Side-chain replacements in a minibinder against a Nocardia brasiliensis SRPBCC family protein

The starting design is a helical minibinder of 94 residues, modelled with its second helix lying against an SRPBCC family protein from Nocardia brasiliensis. Structures and outcomes here are all computed, and none is an experimental measurement.

Target sequence (possibly one domain of the protein): MASVRKELVVDADPAEIWDIIRDFADGPTRMAPGFAVRSALAEPGYRVVDFADGSVLRERLVVIEENERRFVYSIVGGSVTPEHNNACMQVFPHGDGQTRFVWTHDVLPDALAEPFGAAMDNGLAVFGRSISTSTL

Starting design: SEEEEDDKLFKELYKQISDVGIPQHTFFLGLLAFHLREALKKGDPEEFYKVLKKIKKKLRKLKKTATGEQKKGIKKVFKQLKKIEKQFKKKQAQ

Predicted starting complex, target first:
């Protein structure tokens, strides 16, 4: 099993970042506008996320932990069906007025680490620009 | 070993896809590269060539709007796909 971990520090309050992340229906398009181009609920506890490049992911909600600002989901289908995936986004304070955003994916087979890591890098680049454009 | 050669070929493919400098399409191409690797491992020529055709089609589409530097990167990806195809043909001949 492979594990990928990415972090981003942004000039926004943790509550503001958490409000985006906890939104299971619209979080992806709010986080990464232009990279994620459509996000919608499917059946209860599932969402479908469409990407600008034509990739599609079907994702199951695992848990939203409000006090910990921890959001866990799993990729279960779409353009790829991992043998195993557990994804976690967590939001932490980082000094005054800043947030440290931590994103992990655990995957099987291990070969998915490269494409998933690349997508996470692009998603974080868009997220950081989106927050900066919103007048940090 | 043959498995080590395959791993080296696909590590280089992922690197060259990333080096093209079109990050918004790296995920799609990366997933196709993953599927190409799985087809090579199974020794399934129908699936291998189906996926290879999809990668080439996407690269040709990206080339239409690519800068000069991006076109250079895309050319390197095509060359790497040629090496992977040669490796697949070598395996099929055994």

In the binder's helix 2, Phe27 sits between target strand residues Phe51, Ser55 and Leu57 and target helix residues Pro115, Phe116 and Ala119. Binder Phe28 and the loop residue His25 meet target Asp53. Further along the helix, Leu31, Phe34, His35 and Arg37 cover the target surface around Ser79, Val80 and Ala111, while Tyr14 of helix 1 rests against target Glu114 and Pro115. Each design is made from the current lead and compared with it, beginning with this one. Replacements always refer to the binder.

1. H25Y+L31K+F34L is much less likely to bind, by the model, which cannot place it reliably. Originally His25 touches target Asp53, Leu31 lies against target Val80 and Pro115, and Phe34 covers target Val80, Pro109, Ala111 and Leu112. Adding a charge and shrinking a side chain in this nonpolar region could both be costly, but the design does not separate the three replacements.

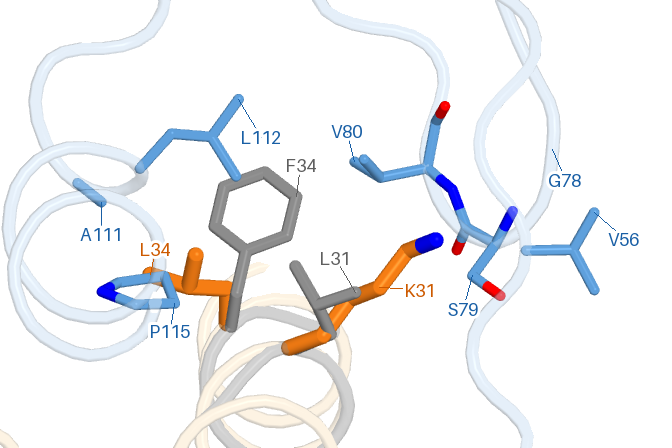
L31K and F34L, overlaid on the earlier design's pose near target Val80, Leu112 and Pro115, with old side chains gray, new ones orange and target residues blue. The close-ups each come from a single predicted structure, whose polar contacts are dashed; the text follows the consensus of the predictions, so the two can differ.

2. F27V is expected to reduce affinity greatly, and no dependable pose emerges. The Phe27 ring spans the gap from target Phe51 and Leu57 to Ala119. Valine is also hydrophobic, but is probably too short to fill that space.

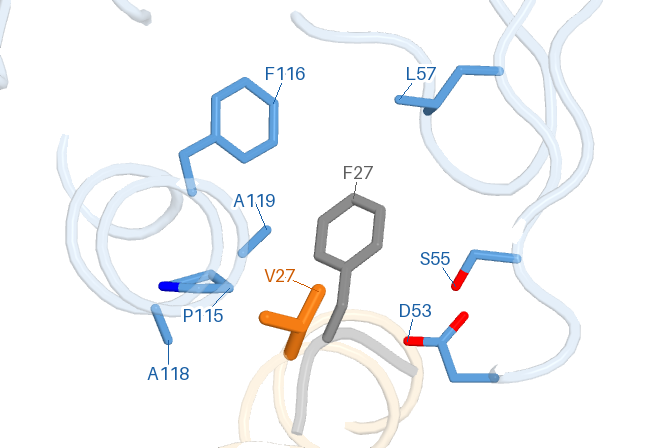
F27V beside target Ser55, Leu57, Phe116 and Ala119.

3. F34W is predicted to bind far more weakly, leaving the binder's position uncertain. Tryptophan keeps an aromatic face for target Val80, Pro109, Ala111 and Leu112, but its larger ring system may not fit where phenylalanine does.

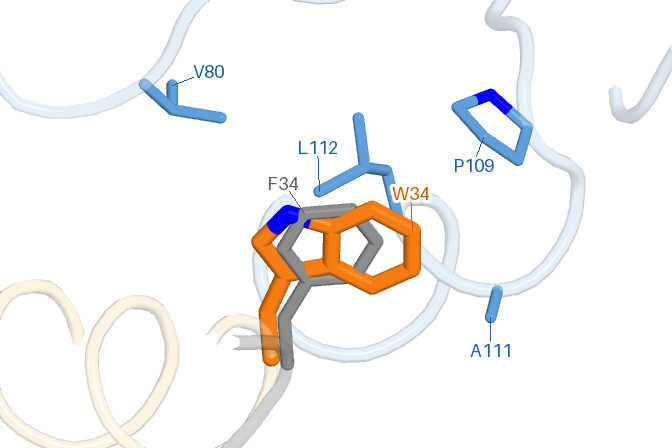
F34W with target Val80, Pro109, Ala111 and Leu112.

4. F34A is predicted to destabilize the complex severely, again without a reliable placement. Alanine removes the ring that covers the target patch around Val80 and Leu112. With the tryptophan result, this suggests that the patch needs filling by a side chain of a particular size and shape.

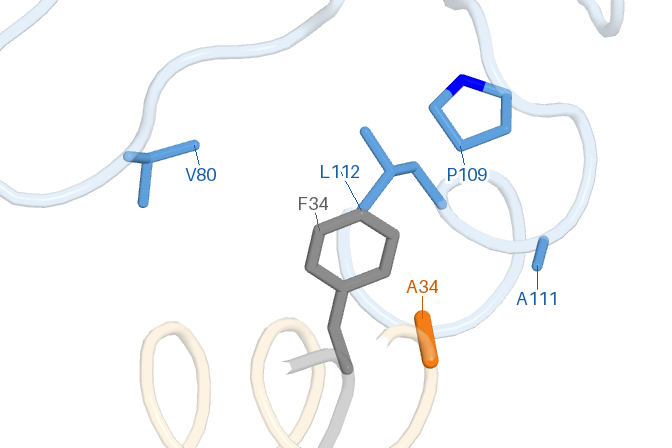
F34A facing target Val80, Pro109, Ala111 and Leu112.

5. Q24K+T26V+F27I is expected to reduce affinity. Loop position 24 remains at the fringe of the interface, and Val26 gains contact with target Ala118 and Asn122. Ile27 reaches target Phe35 and forms a backbone hydrogen bond to Asp53, but gives up target Leu57, Pro115 and Phe116; binder Leu31 also leaves Pro115. The missing ring may outweigh the gains, although the three effects are mixed.

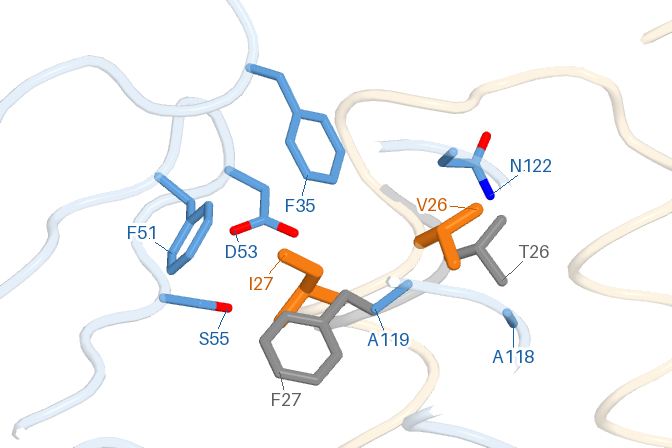
F27I and T26V among target Phe35, Phe51, Ala118, Ala119 and Asn122.

6. Q24K alone is predicted to bind more weakly. Gln24 only grazes target Asp53 and Asn122, and lysine is similarly loose, forming no salt bridge with the aspartate. The contacts do not explain the loss, but this replacement may account for part of the preceding result.

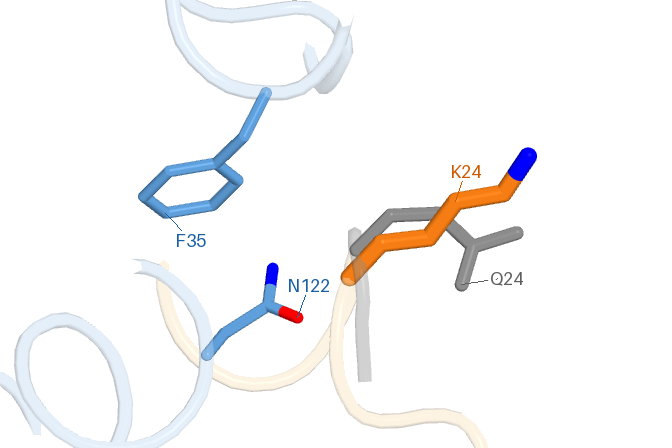
Q24K near target Phe35 and Asn122.

7. L31K makes the binder much less likely to bind, by the model, and its pose becomes unreliable. Leu31 lies against target Val80 and Pro115, where a charged amine would presumably lose water without finding a partner. This replacement is enough by itself to produce a loss like that of design 1.

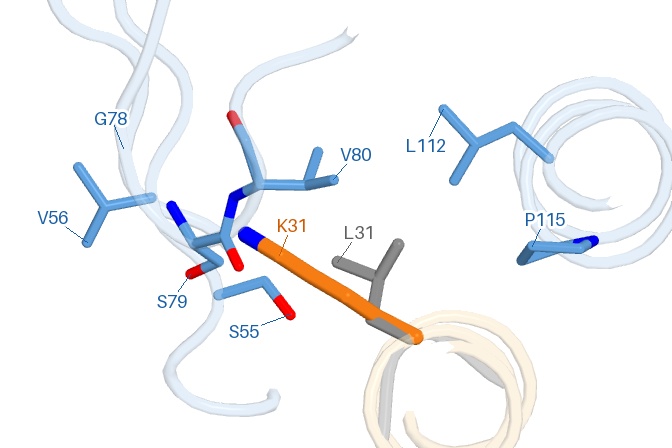
L31K, overlaid on the earlier design's pose, near target Ser79, Val80, Leu112 and Pro115.

8. F28L is predicted to stabilize the complex and becomes the current lead. Leucine keeps the backbone hydrogen bond and side-chain contact with target Asp53 and adds contact with Ser55. Elsewhere, binder Leu31 reaches target Ser79, and Lys58 of helix 3 hydrogen-bonds to the target Asp53 backbone. The smaller side chain may let the binder settle closer to this loop.

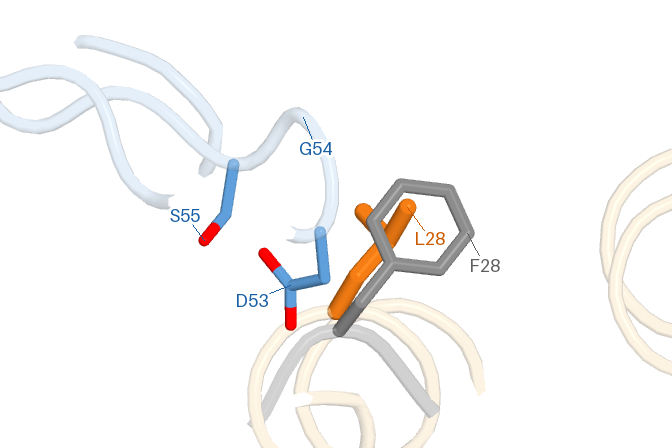
F28L against target Asp53, Gly54 and Ser55.

9. Y14S+Q24R+L28V is predicted to bind more weakly than the lead. Ser14 trades the tyrosine's packing against target Glu114 and Pro115 for a hydrogen bond to Glu114, while Arg24 stays as peripheral as glutamine. Val28 holds target Asp53 but loses Ser55, and binder Leu31 loses target Ser79. Reduced packing is a plausible cause, though it cannot be assigned to one replacement.

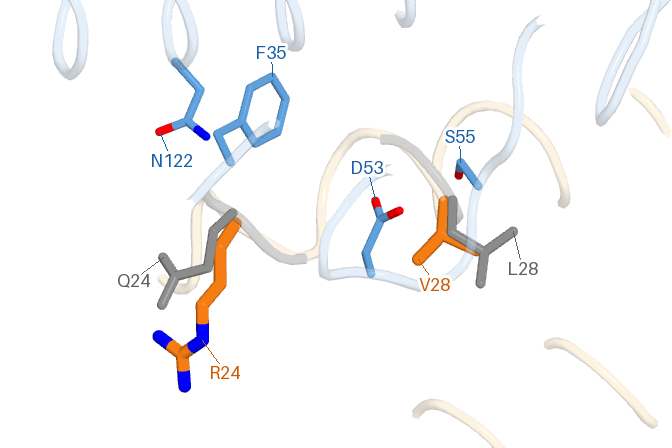
L28V and Q24R with target Phe35, Asp53, Ser55 and Asn122.

10. L28I is expected to reduce affinity. Isoleucine keeps leucine's contacts with target Asp53 and Ser55, yet binder Leu31 again loses target Ser79. Both isoleucine and valine branch next to the backbone, which is less favorable in a helix and may shift how helix 2 sits.

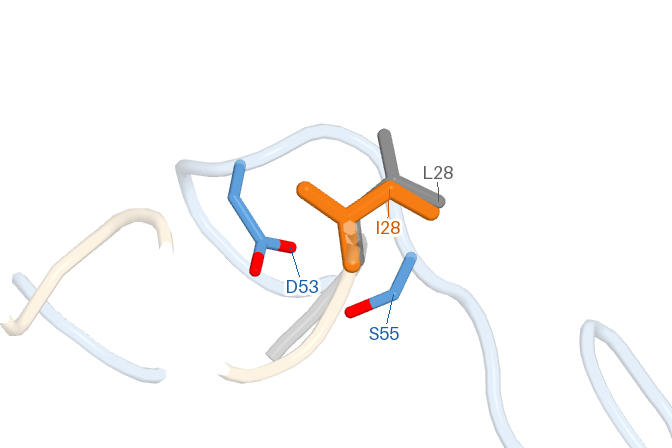
L28I beside target Asp53 and Ser55.

11. H25R is expected to enhance affinity, and it joins F28L in the current lead. His25 rests against target Asp53, whereas arginine only brushes Ala52 and Asp53. Binder Phe27 meanwhile exchanges target Ser55 for the more hydrophobic Phe35. That shift, or a positive charge near the aspartate, might help, but the direct contacts of position 25 offer no clear explanation.

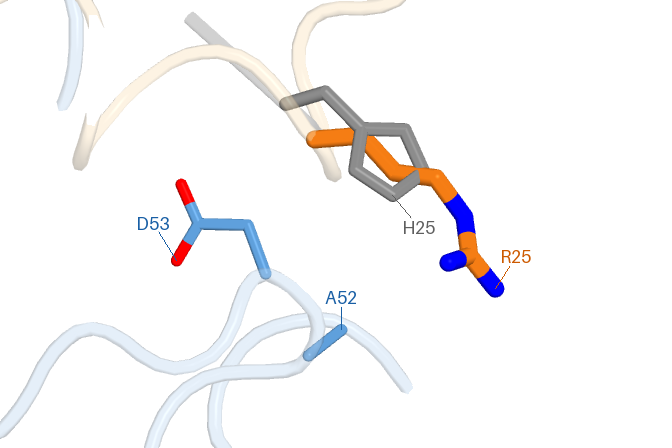
H25R near target Ala52 and Asp53.

12. K58R leaves predicted affinity about the same and is not carried forward. Arginine keeps the charge but loses the lysine's hydrogen bond to the target Asp53 backbone, staying only loosely in touch. That bond therefore appears dispensable, at least while a positive side chain remains.

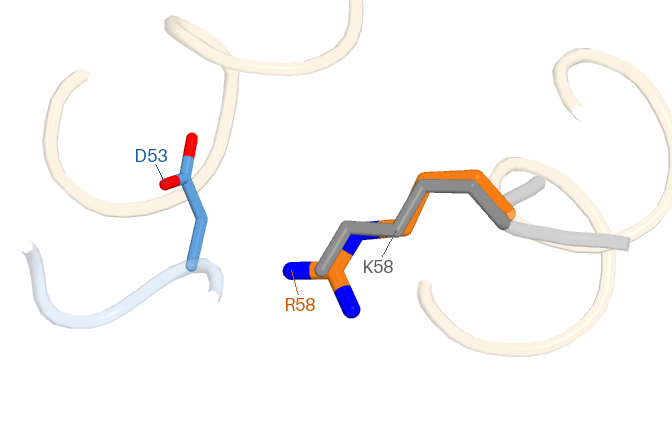
K58R next to target Asp53.

13. L28H is about as likely to bind as the lead, by the model, so leucine stays. Histidine preserves the backbone hydrogen bond to target Asp53 and the contact with Ser55, though it no longer packs against Asp53. This position seems to accept some polarity, in keeping with its polar target neighbors.

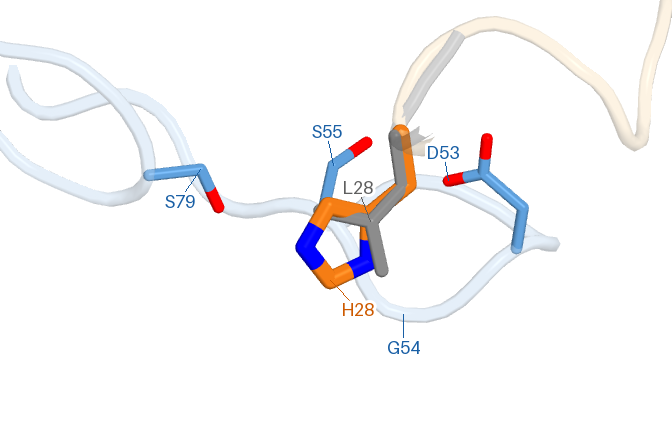
L28H with target Asp53, Gly54, Ser55 and Ser79.

14. F34M is predicted to bind far more weakly, and the model finds no trustworthy placement. Methionine is nonpolar and similar in bulk, but a flexible chain may not reproduce the flat face that phenylalanine presents to target Val80, Pro109, Ala111 and Leu112. Smaller, larger and more flexible side chains have now all fared badly here.

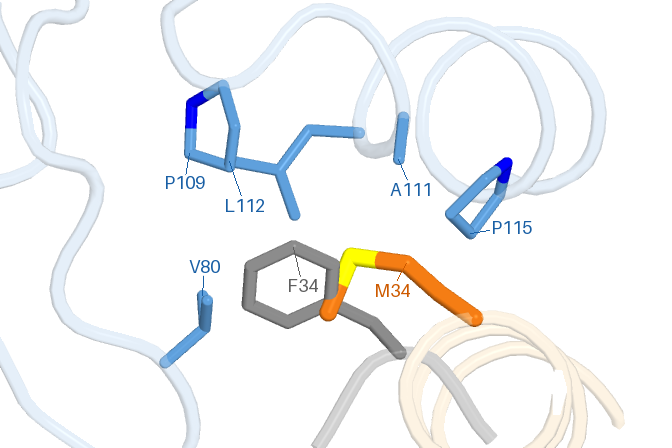
F34M among target Val80, Pro109, Ala111, Leu112 and Pro115.

15. P23Y+Q24V+F27H is predicted to destabilize the complex greatly. Tyr23 keeps the proline's contact with target Asn122, adds Ala125, and hydrogen-bonds to Asn122 and Arg129, while Val24 settles against target Phe35. His27 keeps the phenylalanine's partners and adds a hydrogen bond to target Ser55, but binder Leu31 loses target Pro115. A polar ring in a hydrophobic pocket, or a loop deprived of its rigid proline, could cost more than the new contacts return; neither is isolated here.

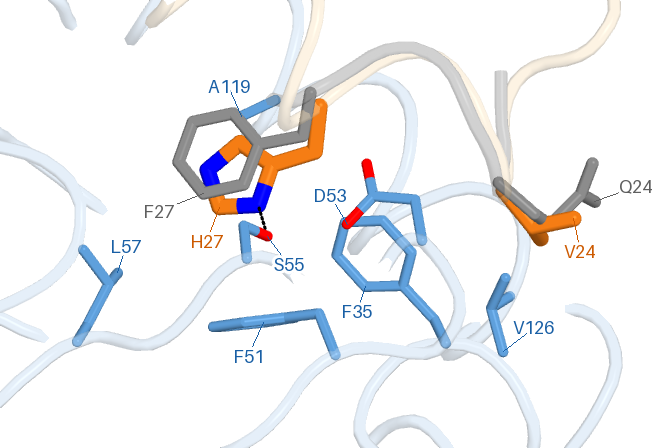
F27H and Q24V with target Phe35, Phe51, Ser55, Leu57 and Ala119.

16. L31M is expected to reduce affinity sharply. Methionine still reaches target Val80, Pro115 and Phe116, but not Ser79. Binder Phe27 moves from target Phe35 back to Ser55, and Lys58 loses its hydrogen bond, although Lys11 gains target Glu114. These modest changes only partly explain so large a loss, which suggests that leucine's shape matters as well as its hydrophobicity.

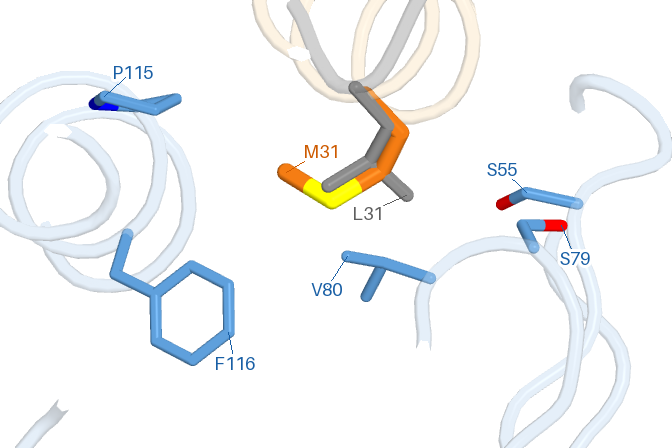
L31M near target Ser79, Val80, Pro115 and Phe116.

17. S18K+Q24N+R25H is predicted to bind more tightly and becomes the current lead. Ser18 has no steady partner, whereas Lys18 forms a salt bridge with target Asp121 from helix 1. Asn24 replaces the glutamine's glancing contacts with hydrogen bonds to the target Gly34 backbone and Asn122, and it lies against target Phe35. The restored His25 meets target Ala52, and binder Pro23 gains a backbone hydrogen bond to target Asn122. The shorter amide seems well placed to fasten the loop, but the gain belongs to the three replacements together.

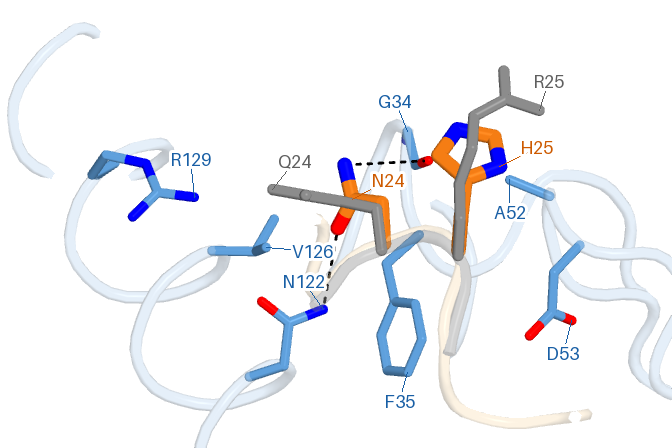
Q24N and R25H beside target Gly34, Phe35, Ala52, Asp53 and Asn122.

18. Y14R+H35Y+R37Q is less likely to bind, by the model. Arg14 forms a salt bridge with target Glu114 but leaves Pro115. Tyr35 keeps the histidine's hydrogen bond to the target Ser79 backbone and its contact with Val80, while Gln37 loses target Ala111. Binder Phe27 gains target Ser55 and Pro115 and His25 shifts from Ala52 to Asp53, but the Lys18 salt bridge and the bond from Asn24 to target Gly34 disappear. The new ion pair may thus come at the expense of existing polar links.

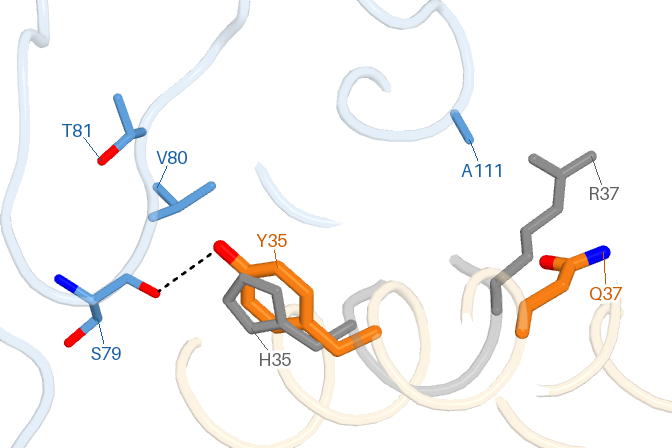
H35Y and R37Q with target Ser79, Val80, Thr81 and Ala111.

19. F27M is predicted to destabilize the complex substantially. Methionine keeps target Phe51, Leu57 and Ala119 and adds Ser55, but loses Phe35 and the backbone hydrogen bond to Asp53. Its binder neighbors loosen too: Asn24 leaves target Gly34, His25 leaves Ala52 and Leu28 leaves Ser55. The rigid ring probably both fills the pocket and positions the adjoining loop.

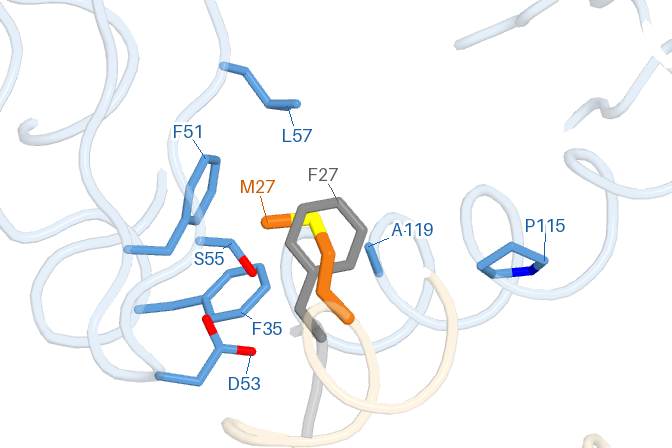
F27M among target Phe35, Phe51, Ser55, Leu57 and Ala119.

The best design overall is design 17, which carries S18K+Q24N+F28L relative to the start, with position 25 back to histidine. It is predicted to bind far more tightly than the starting design, and its interface is modelled with confidence.

Final design: SEEEEDDKLFKELYKQIKDVGIPNHTFLLGLLAFHLREALKKGDPEEFYKVLKKIKKKLRKLKKTATGEQKKGIKKVFKQLKKIEKQFKKKQAQ

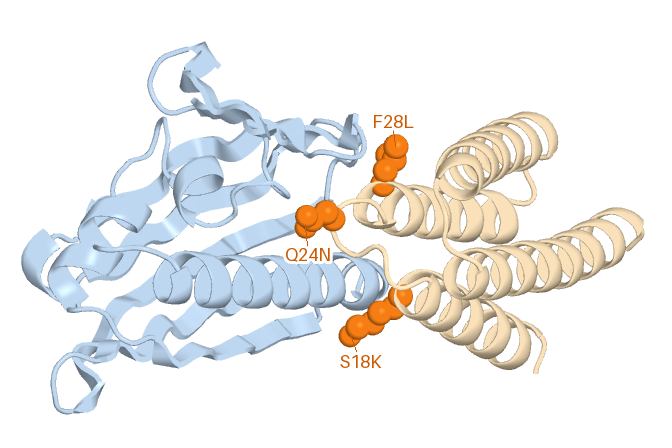
The whole final complex, with the target pale blue, the binder pale orange and side chains that differ from the start as orange spheres.

For this target, the predictions favor a binder helix with three closely fitted hydrophobic side chains: Phe27 in the pocket of target Phe35, Phe51, Leu57 and Ala119; Leu31 against target Val80 and Phe116; and Phe34 over target Val80, Pro109, Ala111 and Leu112. They disfavor every alternative tried at these positions, whether smaller, larger, polar, charged or the flexible methionine. At binder position 28, where the backbone bonds to target Asp53, they favor leucine or histidine over phenylalanine or a side chain branched next to the backbone.

Around this core, the predictions favor well-placed polar groups, with Asn24 bridging target Gly34 and Asn122 and Lys18 pairing with target Asp121, although these are only tested together. Lysine is disfavored at position 24, while position 58 accepts lysine or arginine. Binder Tyr14, Pro23, His35 and Arg37 are reasonable to keep, on the weaker evidence of combined replacements. Extra hydrogen bonds or salt bridges are not expected to improve affinity when they come with poorer hydrophobic fit or the loss of existing links.